The target is a bacterial NifU C-terminal domain-containing protein, with this sequence: MTQAWDDLPPTREAVESWLDQIRPALVADGGNVELNVVDRDGTVRIALEGACTDCPTRLATLRPGIEEPLREALAGIPAVIAVDS

The starting binder is an antibody Fv: VH: DVQLQESGPSLVKPSQTLSLTCSVTGDSIRRQKWSWIRKFPGNRLEYMGYVFNIEYLYYNPSLKSRISITRDTSKNQYYLDLNSVTTEDTATYYCANSQGVYWGQGTLVTVSA VL: DIVLTQSPATLSVTPGNSVSLSCRASQSVTFFLHWYQQKSHESPRLLIKFRANLESGIPSRFSGSGSGTDFTLSINSVETEDFGMYFCQQGASRPSTFGGGTKLEIK

Co-folded model of the target and the binder:
């Protein structure tokens, strides 16, 4: 029908907007998140900061705590990867 | 502003397919994931699934063999098909964006002989 | 599936008093817990996302708290327009699931 841009990754702005929604909860739990980059293929790279007792999983086990909710909220994200800050 | 409206039959016979349409105005359906949620008598809500495109679909496993969610970007509509219905499928059906911000008004579908 | 158990099932209150509604999850949802209001003949209305993040346009008398498996929606000084059903929803694990609801009614 139209160009298949629906299959394109989300914009940096869309990912940042979602992360901003969870930041109050992360900060209250003693952590934070910073968006590094959204790759051309849609992979989201984030830097995790701080330690928290009730963050979405431990910071080292990002996948089920943030990846699934982020991928449920936005389309076109094949993976979410924690990077060093 | 974004508005959603469900349409379709209010009465469906057992063993038939329940087919509903959600019409979206105020934004393109290509930009979000779009969900179907139903509310049974007794106030139990069930998340049925969503559509974005053919590669990004989700169906609740409880419905997997019976459910299909599709879209038509030219009409800015998306659809629910639920096959082989029984009286247990009687519910109010809602369309919504997947983030839960925009909802249709809901449409009651009764399944009875 | 993660089961969300809301209590009480019905809560009767005189306008002006404060109330708390409970939602308990069968396993941790961390902070991916959302609250909706649904009045008679209306669609659900999102009140709170991510445990405590108040949606735009929602009065500040609504607040959320909790973590892990135990969550609370608080309404400070209930107003007549607040009567209706309240549902929690978890977004941590597929399928997303809803609690059974709490009916807030006038005493």
């Amino acid at each position: 029908m139209t160009q298949a841009w629906d299959d394109l990754p989300p914009t940096r702005e869309a990912v940042e907007s979602w992360l901003d929604q969870i930041r109050p909860a992360l900060v209250a739990d003693g952590g934070n998140v910073e968006l590094n980059v959204v790759d051309r293929d849609g992979t989201v790279r984030i830097a995790l900061e701080g330690a928290c007792t009730d963050c979405p999983t431990r910071l080292a086990t990002l996948r089920p705590g943030i990846e699934e909710p982020l991928r449920e909220a936005l389309a076109g994200i094949p993976a979410v990867i924690a990077v060093d800050s | 502003d974004v508005q959603l409206q469900e349409s379709g039959p209010s009465l469906v016979k057992p063993s038939q397919t329940l087919s509903l349409t959600c019409s979206v105005t105020g934004d393109s359906i290509r930009r979000q994931k779009w969900s179907w949620i139903r509310k049974f008598p007794g106030n139990r809500l069930e998340y049925m699934g969503y559509v974005f495109n053919i590669e990004y679909l989700y169906y609740n496993p409880s419905l997997k063999s019976r459910i299909s969610i599709t879209r038509d970007t030219s009409k800015n509509q998306y659809y629910l098909d639920l096959n082989s219905v029984t009286t247990e499928d009687t519910a109010t059906y809602y369309c919504a964006n997947s983030q839960g911000v925009y909802w249709g008004q809901g449409t009651l579908v009764t399944v009875s002989a | 599936d993660i089961v969300l158990t809301q209590s009480p099932a019905t809560l009767s209150v005189t306008p002006g008093n404060s109330v708390s509604l409970s939602c308990r999850a069968s396993q941790s949802v961390t902070f991916f817990l959302h609250w909706y209001q649904q009045k008679s003949h209306e669609s659900p209305r999102l009140l709170i996302k991510f445990r405590a993040n108040l949606e735009s346009g929602i009065p500040s008398r609504f607040s959320g708290s909790g973590s892990g498996t135990d969550f609370t929606l608080s309404i400070n000084s209930v107003e007549t327009e607040d009567f209706g059903m309240y549902f929690c929803q978890q977004g941590a694990s597929r399928p997303s699931t809803f609690g059974g609801g709490t009916k807030l009614e006038i005493k």

At the site, the light chain faces target helices bearing Trp18 to Asp29 and Gly65 to Glu72. The heavy chain meets Glu72 too, along with loops around Asp7 and Ala75. Binder residues carry H: or L:, target residues have no prefix, and numbering runs sequentially along each chain.

All structures and binding outcomes here are computed, not measured. Each candidate is built on, and compared with, the best design so far, called the reference.

## Candidate 1

What happens with tyrosine in place of H:Arg31, leucine in place of L:Phe50, glutamate in place of L:Arg51 and tryptophan in place of L:Ala92? L:Phe50 rests on Trp18, Gln21 and Ile22, while L:Arg51 bonds to Ala25's backbone and pairs with Asp29. L:Ala92 grazes Glu68 and Pro69, and H:Arg31 has no stable contact.

Prediction: The candidate comes out behind, with no reliable pose. Glutamate might repel Asp29, but no single change can be blamed.

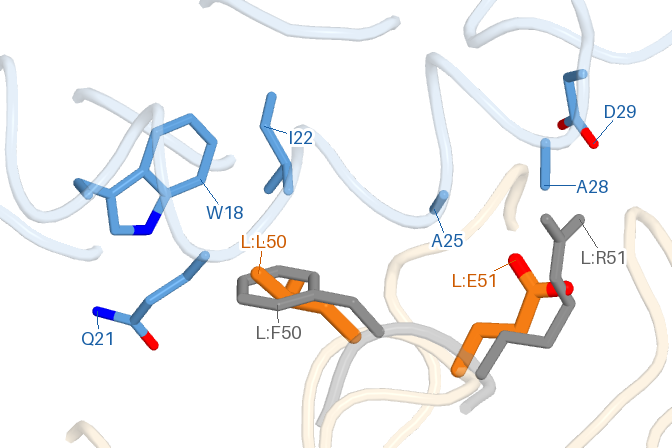
L:Leu50 and L:Glu51 are overlaid on the reference pose near Trp18, Ile22 and Asp29, with old side chains gray, new ones orange and target residues blue. The close-ups each come from a single predicted structure, whose polar contacts are dashed; some don't hold up in repeat predictions, and the text doesn't count them.

## Candidate 2

How does glutamine fare in place of L:Phe50, the ring against Trp18, Gln21 and Ile22?

Prediction: It falls far behind, and the model cannot place the binder confidently. This largely nonpolar patch probably needs a broad hydrophobic face, which an amide cannot supply.

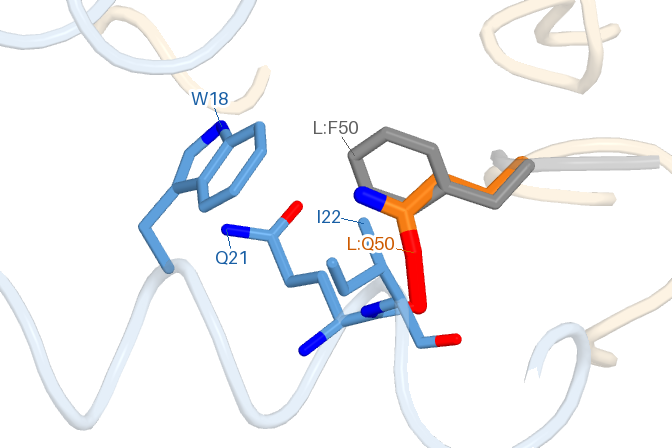
Glutamine replaces L:Phe50 beside Trp18, Gln21 and Ile22.

## Candidate 3

H:Tyr50 lies against Glu72. What does arginine do in its place?

Prediction: Binding is predicted to be worse, and the pose is uncertain. Although arginine complements the acid's charge, it may lack the shape that fits here.

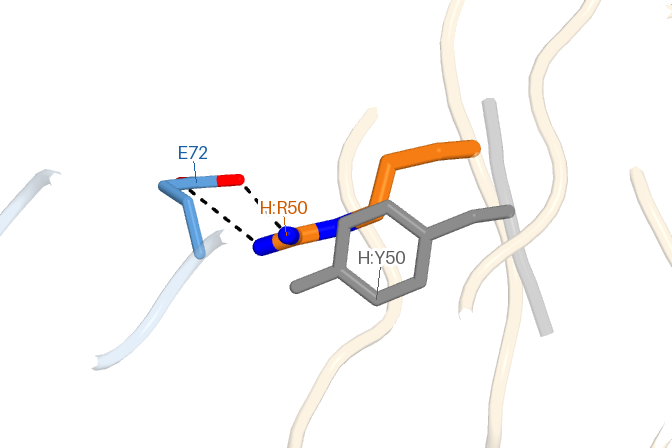
Arginine replaces H:Tyr50 near Glu72.

## Candidate 4

What about glutamine in place of H:Tyr56, which leans on Gly76?

Prediction: This one comes out ahead and becomes the reference. Glutamine hydrogen-bonds to the backbone of Gly76 and Ile77, suggesting that the loop's exposed peptide groups suit a flexible polar partner. Elsewhere, H:Tyr50 gains a hydrogen bond to Glu72, H:Phe52 reaches Gly76, and H:Arg71 forms a salt bridge with Asp7.

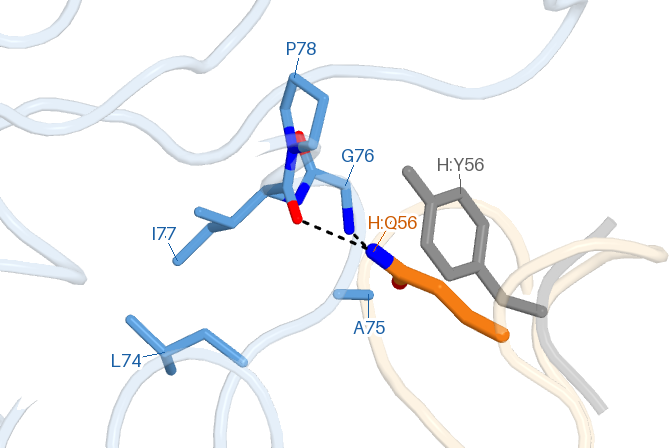
Glutamine replaces H:Tyr56 beside Ala75, Gly76 and Ile77.

## Candidate 5

H:Phe52 now covers Asp7, Ala75 and Gly76. How does leucine do in its place?

Prediction: The design is predicted to bind worse. Leucine keeps Asp7 and Ala75 but misses Gly76, and H:Lys33 loses Ala75. Spanning both target loops seems to take the ring's breadth.

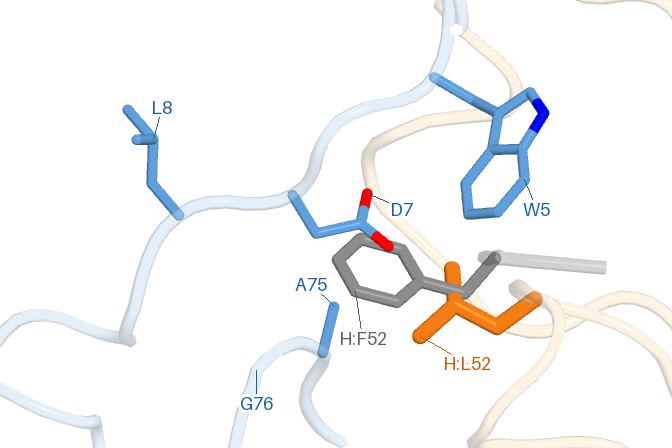
Leucine replaces H:Phe52 among Asp7, Ala75 and Gly76.

## Candidate 6

What follows from isoleucine in place of H:Gln32, asparagine in place of H:Phe52, phenylalanine in place of H:Gln56 and tyrosine in place of L:Lys49? H:Phe52 bridges the two loops and H:Gln56 bonds to Gly76 and Ile77. H:Gln32 only brushes Ala75, as L:Lys49 does Gln21.

Prediction: The set lands far behind, without a dependable pose. Giving up both the ring at H:52 and the polar group at H:56 is a plausible cause, though neither is isolated here.

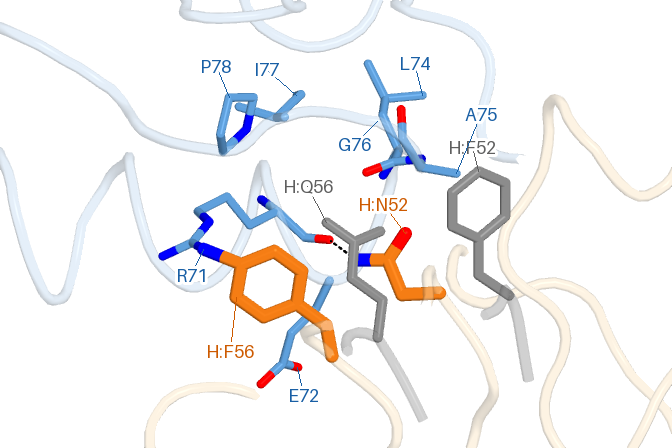
H:Asn52 and H:Phe56 appear near Ala75, Gly76 and Ile77.

## Candidate 7

L:Phe31 sits on Ile22, Ala25 and Leu26. What is the effect of tyrosine in its place?

Prediction: It comes out behind. Tyrosine gains a hydrogen bond to Gly65's backbone but loses Leu26. L:Arg51 also lets go of Ala25 and Asp29, and L:Phe32 of Trp18. Accommodating the hydroxyl apparently costs more than the new bond returns.

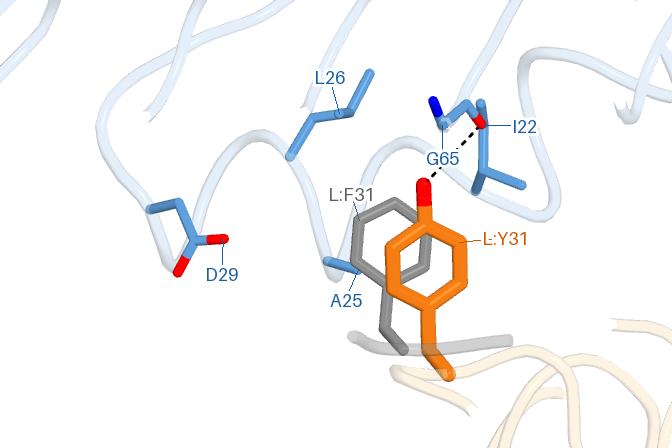
Tyrosine replaces L:Phe31 near Ile22, Ala25, Leu26 and Gly65.

## Candidate 8

What does serine do in place of L:Phe32, which touches Trp18, Gly65 and Pro69?

Prediction: Worse binding is expected. Serine trades that packing for a hydrogen bond to Pro64's backbone. Farther off, H:Phe52 loses Asp7 and H:Arg71 switches from Asp7 to Asp6. A small polar group is probably poor cover for this nonpolar surface.

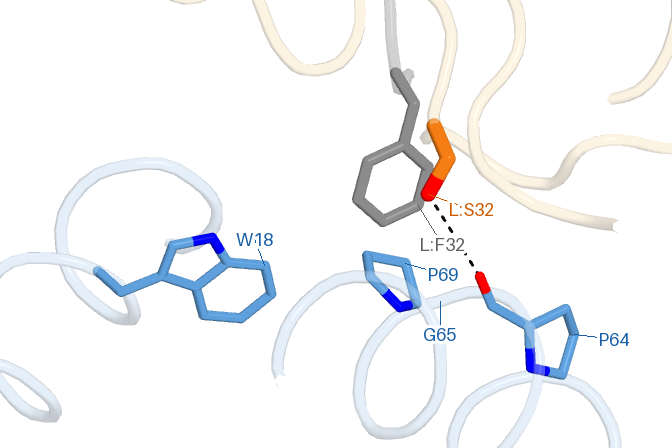
Serine replaces L:Phe32 near Trp18, Pro64, Gly65 and Pro69.

## Candidate 9

And aspartate in place of L:Phe32, facing the same Trp18, Gly65 and Pro69?

Prediction: The candidate trails by a wide margin, and no trustworthy pose emerges. Burying a charge means stripping away its water, and these residues likely offer little in return.

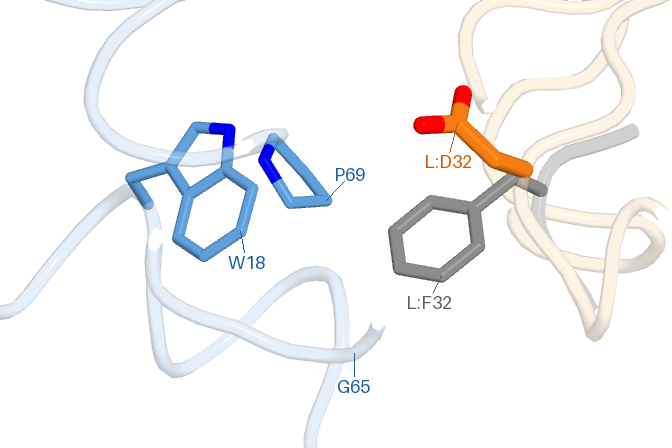
Aspartate replaces L:Phe32 near Trp18, Gly65 and Pro69.

## Candidate 10

H:Ser98 has no lasting contact with the target. What happens with isoleucine in its place?

Prediction: The design comes out far ahead and takes over as the reference. Isoleucine packs against Glu72 and Ala73, and neighboring H:Gln99 gains a hydrogen bond to Ala73's backbone. The branched side chain probably fills unused space and steadies its loop. This seems to outweigh L:Phe32 losing Gly65 and L:Arg94 nearing the like-charged Arg71 of the target.

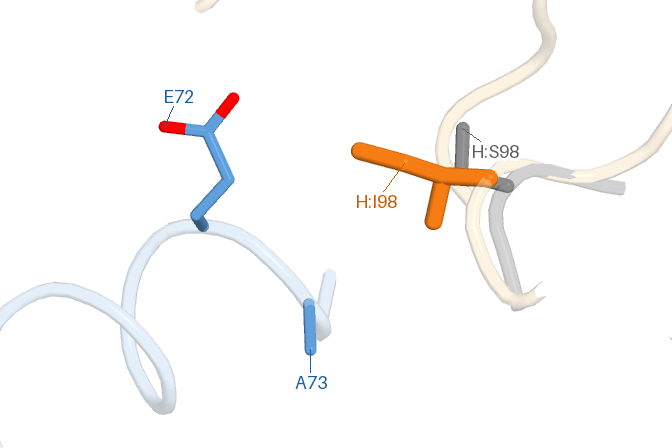
Isoleucine replaces H:Ser98 beside Glu72 and Ala73.

## Candidate 11

What comes of aspartate in place of H:Val101, valine in place of L:Phe32, leucine in place of L:Asn53 and leucine in place of L:Ala92? L:Phe32 touches Trp18 and Pro69, and L:Asn53 bonds to Gln21's backbone. The other two make no consistent contact.

Prediction: The combination is predicted to bind better, and all four changes carry forward. L:Val32 meets Gly65, L:Leu53 meets Gln21 and L:Leu92 meets Pro64, while H:Asp101 has no stable partner. L:Phe31 also reaches Leu62, and H:Gln99 packs on Ala73. Closer nonpolar packing may explain the gain, but the credit cannot be divided. Evidently L:32 can do without a ring in this setting.

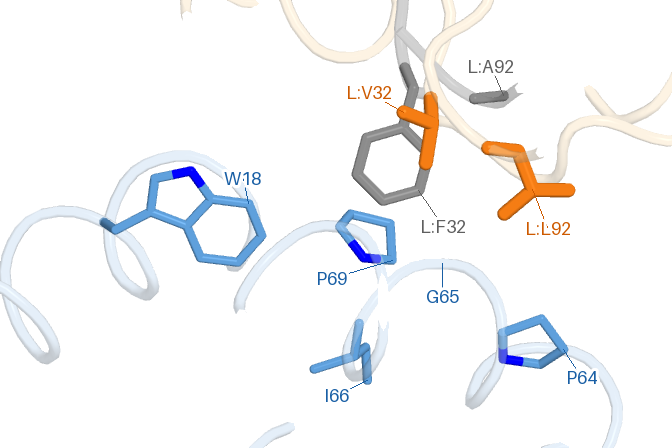
L:Val32 and L:Leu92 are shown with Trp18, Pro64, Gly65 and Pro69.

## Candidate 12

H:Tyr50 both packs against Glu72 and hydrogen-bonds to it. How does phenylalanine fare in its place?

Prediction: Much worse binding is predicted. The ring still touches Glu72, but the hydrogen bond is gone, and L:Phe31 loses Leu62. The hydroxyl probably satisfies a carboxylate that the interface partly shields from water. Together with the arginine result, this suggests that ring and hydroxyl both matter.

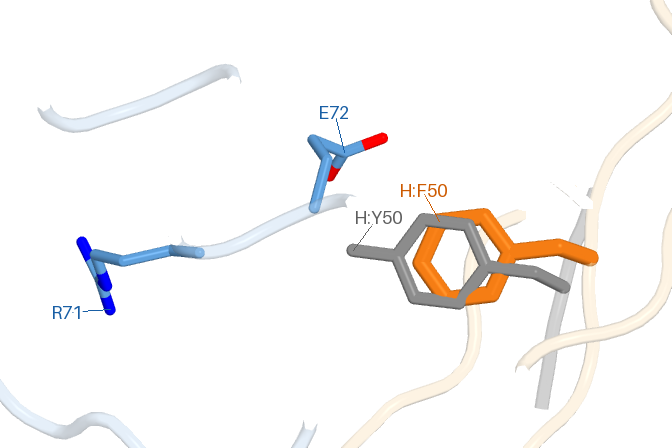
Phenylalanine replaces H:Tyr50 near the target's Arg71 and Glu72.

## Candidate 13

What about methionine in place of H:Gln99, which touches Ala73 and bonds to its backbone?

Prediction: It finishes behind the reference. Methionine preserves the packing, and L:Val32 picks up Pro69, but the backbone bond disappears. The end of this helix appears to favor a side chain that can donate a hydrogen bond.

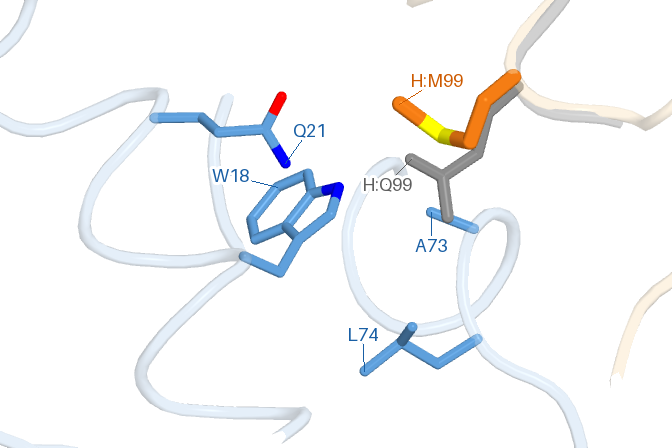
Methionine replaces H:Gln99 near Ala73 and Leu74.

## Candidate 14

L:Leu92 rests on Pro64. What does tryptophan do in its place?

Prediction: The design drops far behind. Tryptophan touches both Pro64 and Gly65, yet H:Lys33 stops packing on Glu72 and L:Phe31 loses Leu62. The bulky ring may nudge the binder out of position, so extra local contact comes at a cost elsewhere.

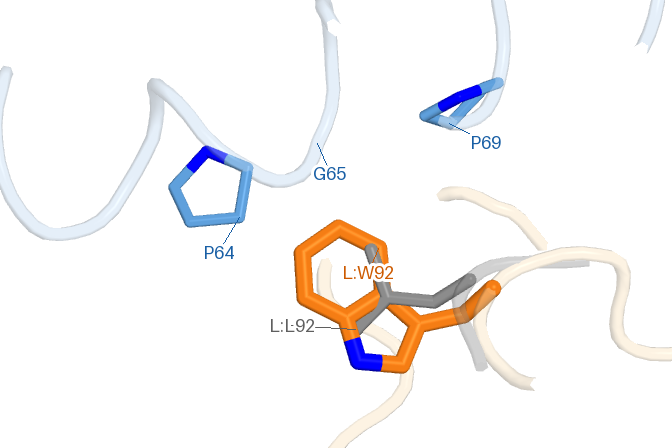
Tryptophan replaces L:Leu92 near Pro64, Gly65 and Pro69.

## Candidate 15

What results from leucine in place of H:Phe52, tryptophan in place of H:Glu55, histidine in place of L:Thr30 and phenylalanine in place of L:Arg51? H:Phe52 covers Asp7, Ala75 and Gly76, and L:Arg51 holds Ala25 and Asp29. L:Thr30 skims Thr61 and Gly65, while H:Glu55 has no regular contact.

Prediction: This candidate is predicted to bind far worse, and its pose is unresolved. Leucine at H:52 already does poorly alone in an earlier reference. Removing the arginine that pairs with Asp29 may add to the loss.

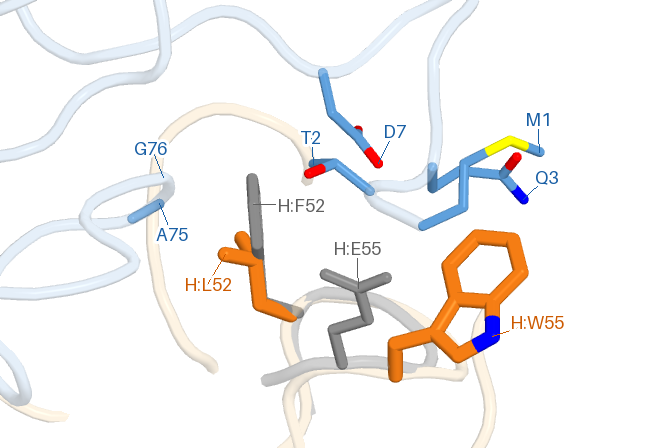
H:Leu52 and H:Trp55 are overlaid on the reference pose near Gln3, Asp7, Ala75 and Gly76.

## Candidate 16

How does asparagine do in place of L:Leu92, the side chain against Pro64?

Prediction: It comes out behind. Asparagine only grazes Pro64, Gly65 and Glu68. Some packing appears elsewhere, but H:Gln56 loses both backbone bonds. Given the tryptophan result, Pro64 seems to prefer a medium-sized hydrophobic neighbor.

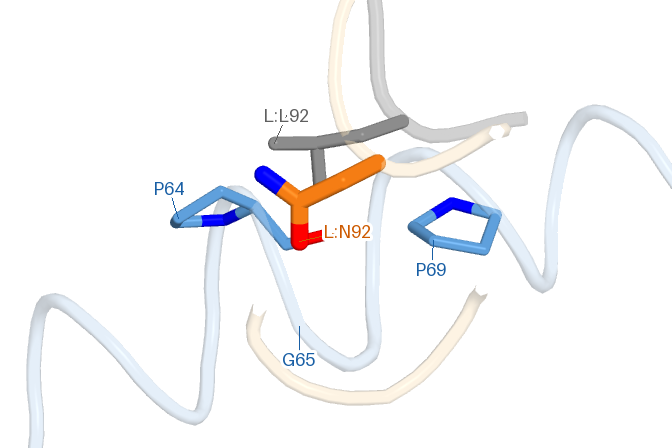
Asparagine replaces L:Leu92 near Pro64, Gly65 and Pro69.

## Candidate 17

What happens with serine in place of H:Phe52, the ring across Asp7, Ala75 and Gly76?

Prediction: The model expects worse binding. Serine hardly reaches Asp7 and Ala75, though H:Asn53 now packs on Asp7. Like leucine, it is probably too small to do the ring's job.

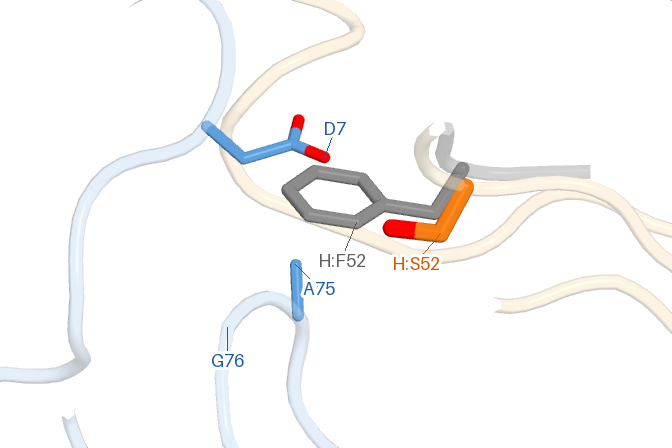
Serine replaces H:Phe52 among Asp7, Ala75 and Gly76.

## Candidate 18

H:Arg30 lies against Asp6 and bonds to its backbone. What about lysine in its place?

Prediction: The two come out about level, so the reference stays. Lysine keeps the packing and swaps the backbone bond for a salt bridge with Asp6. Either long, positive side chain seems to serve.

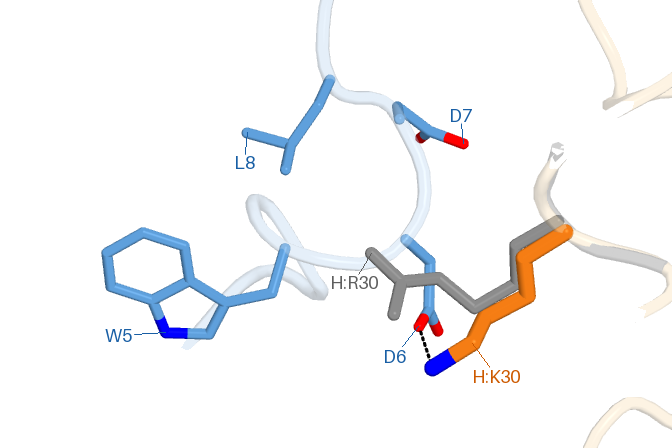
Lysine replaces H:Arg30 near Trp5, Asp6 and Asp7.

## What the target wants

The best design overall is candidate 11, which has a confidently modelled interface and is predicted to bind far better than the start. It carries H:Gln56, H:Ile98, H:Asp101, L:Val32, L:Leu53 and L:Leu92.

Its sequence is: VH: DVQLQESGPSLVKPSQTLSLTCSVTGDSIRRQKWSWIRKFPGNRLEYMGYVFNIEQLYYNPSLKSRISITRDTSKNQYYLDLNSVTTEDTATYYCANIQGDYWGQGTLVTVSA VL: DIVLTQSPATLSVTPGNSVSLSCRASQSVTFVLHWYQQKSHESPRLLIKFRALLESGIPSRFSGSGSGTDFTLSINSVETEDFGMYFCQQGLSRPSTFGGGTKLEIK

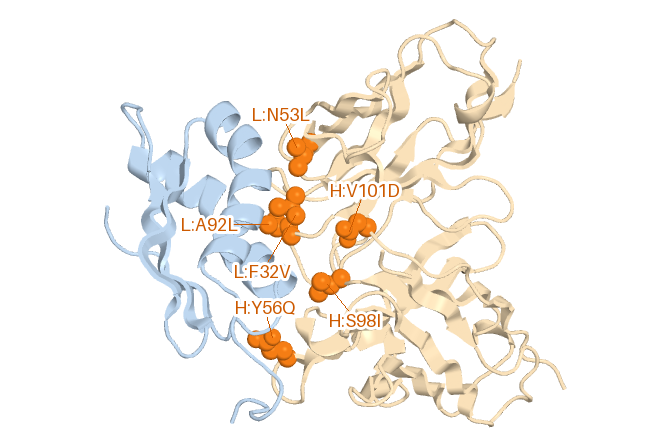
The whole final complex shows the target in pale blue, the binder in pale orange and the changed side chains as orange spheres.

On the heavy chain, the predictions favor tyrosine at H:50 for Glu72, phenylalanine at H:52 across Asp7, Ala75 and Gly76, and isoleucine at H:98 against Ala73. Glutamines at H:56 and H:99 suit the exposed backbone of Gly76, Ile77 and Ala73. Arginine or lysine works at H:30 beside Asp6.

On the light chain, they favor nonpolar cover for the helices: phenylalanines at L:31 and L:50 around Ile22, a hydrophobic residue at L:32, and leucine at L:92 against Pro64. L:Arg51 complements Asp29, although it is never tested alone.

The predictions disfavor serine or aspartate at L:32, glutamine at L:50, tryptophan or asparagine at L:92, and shrinking H:52. Even a single hydroxyl deserves care, since both adding one at L:31 and removing one at H:50 weaken predicted binding.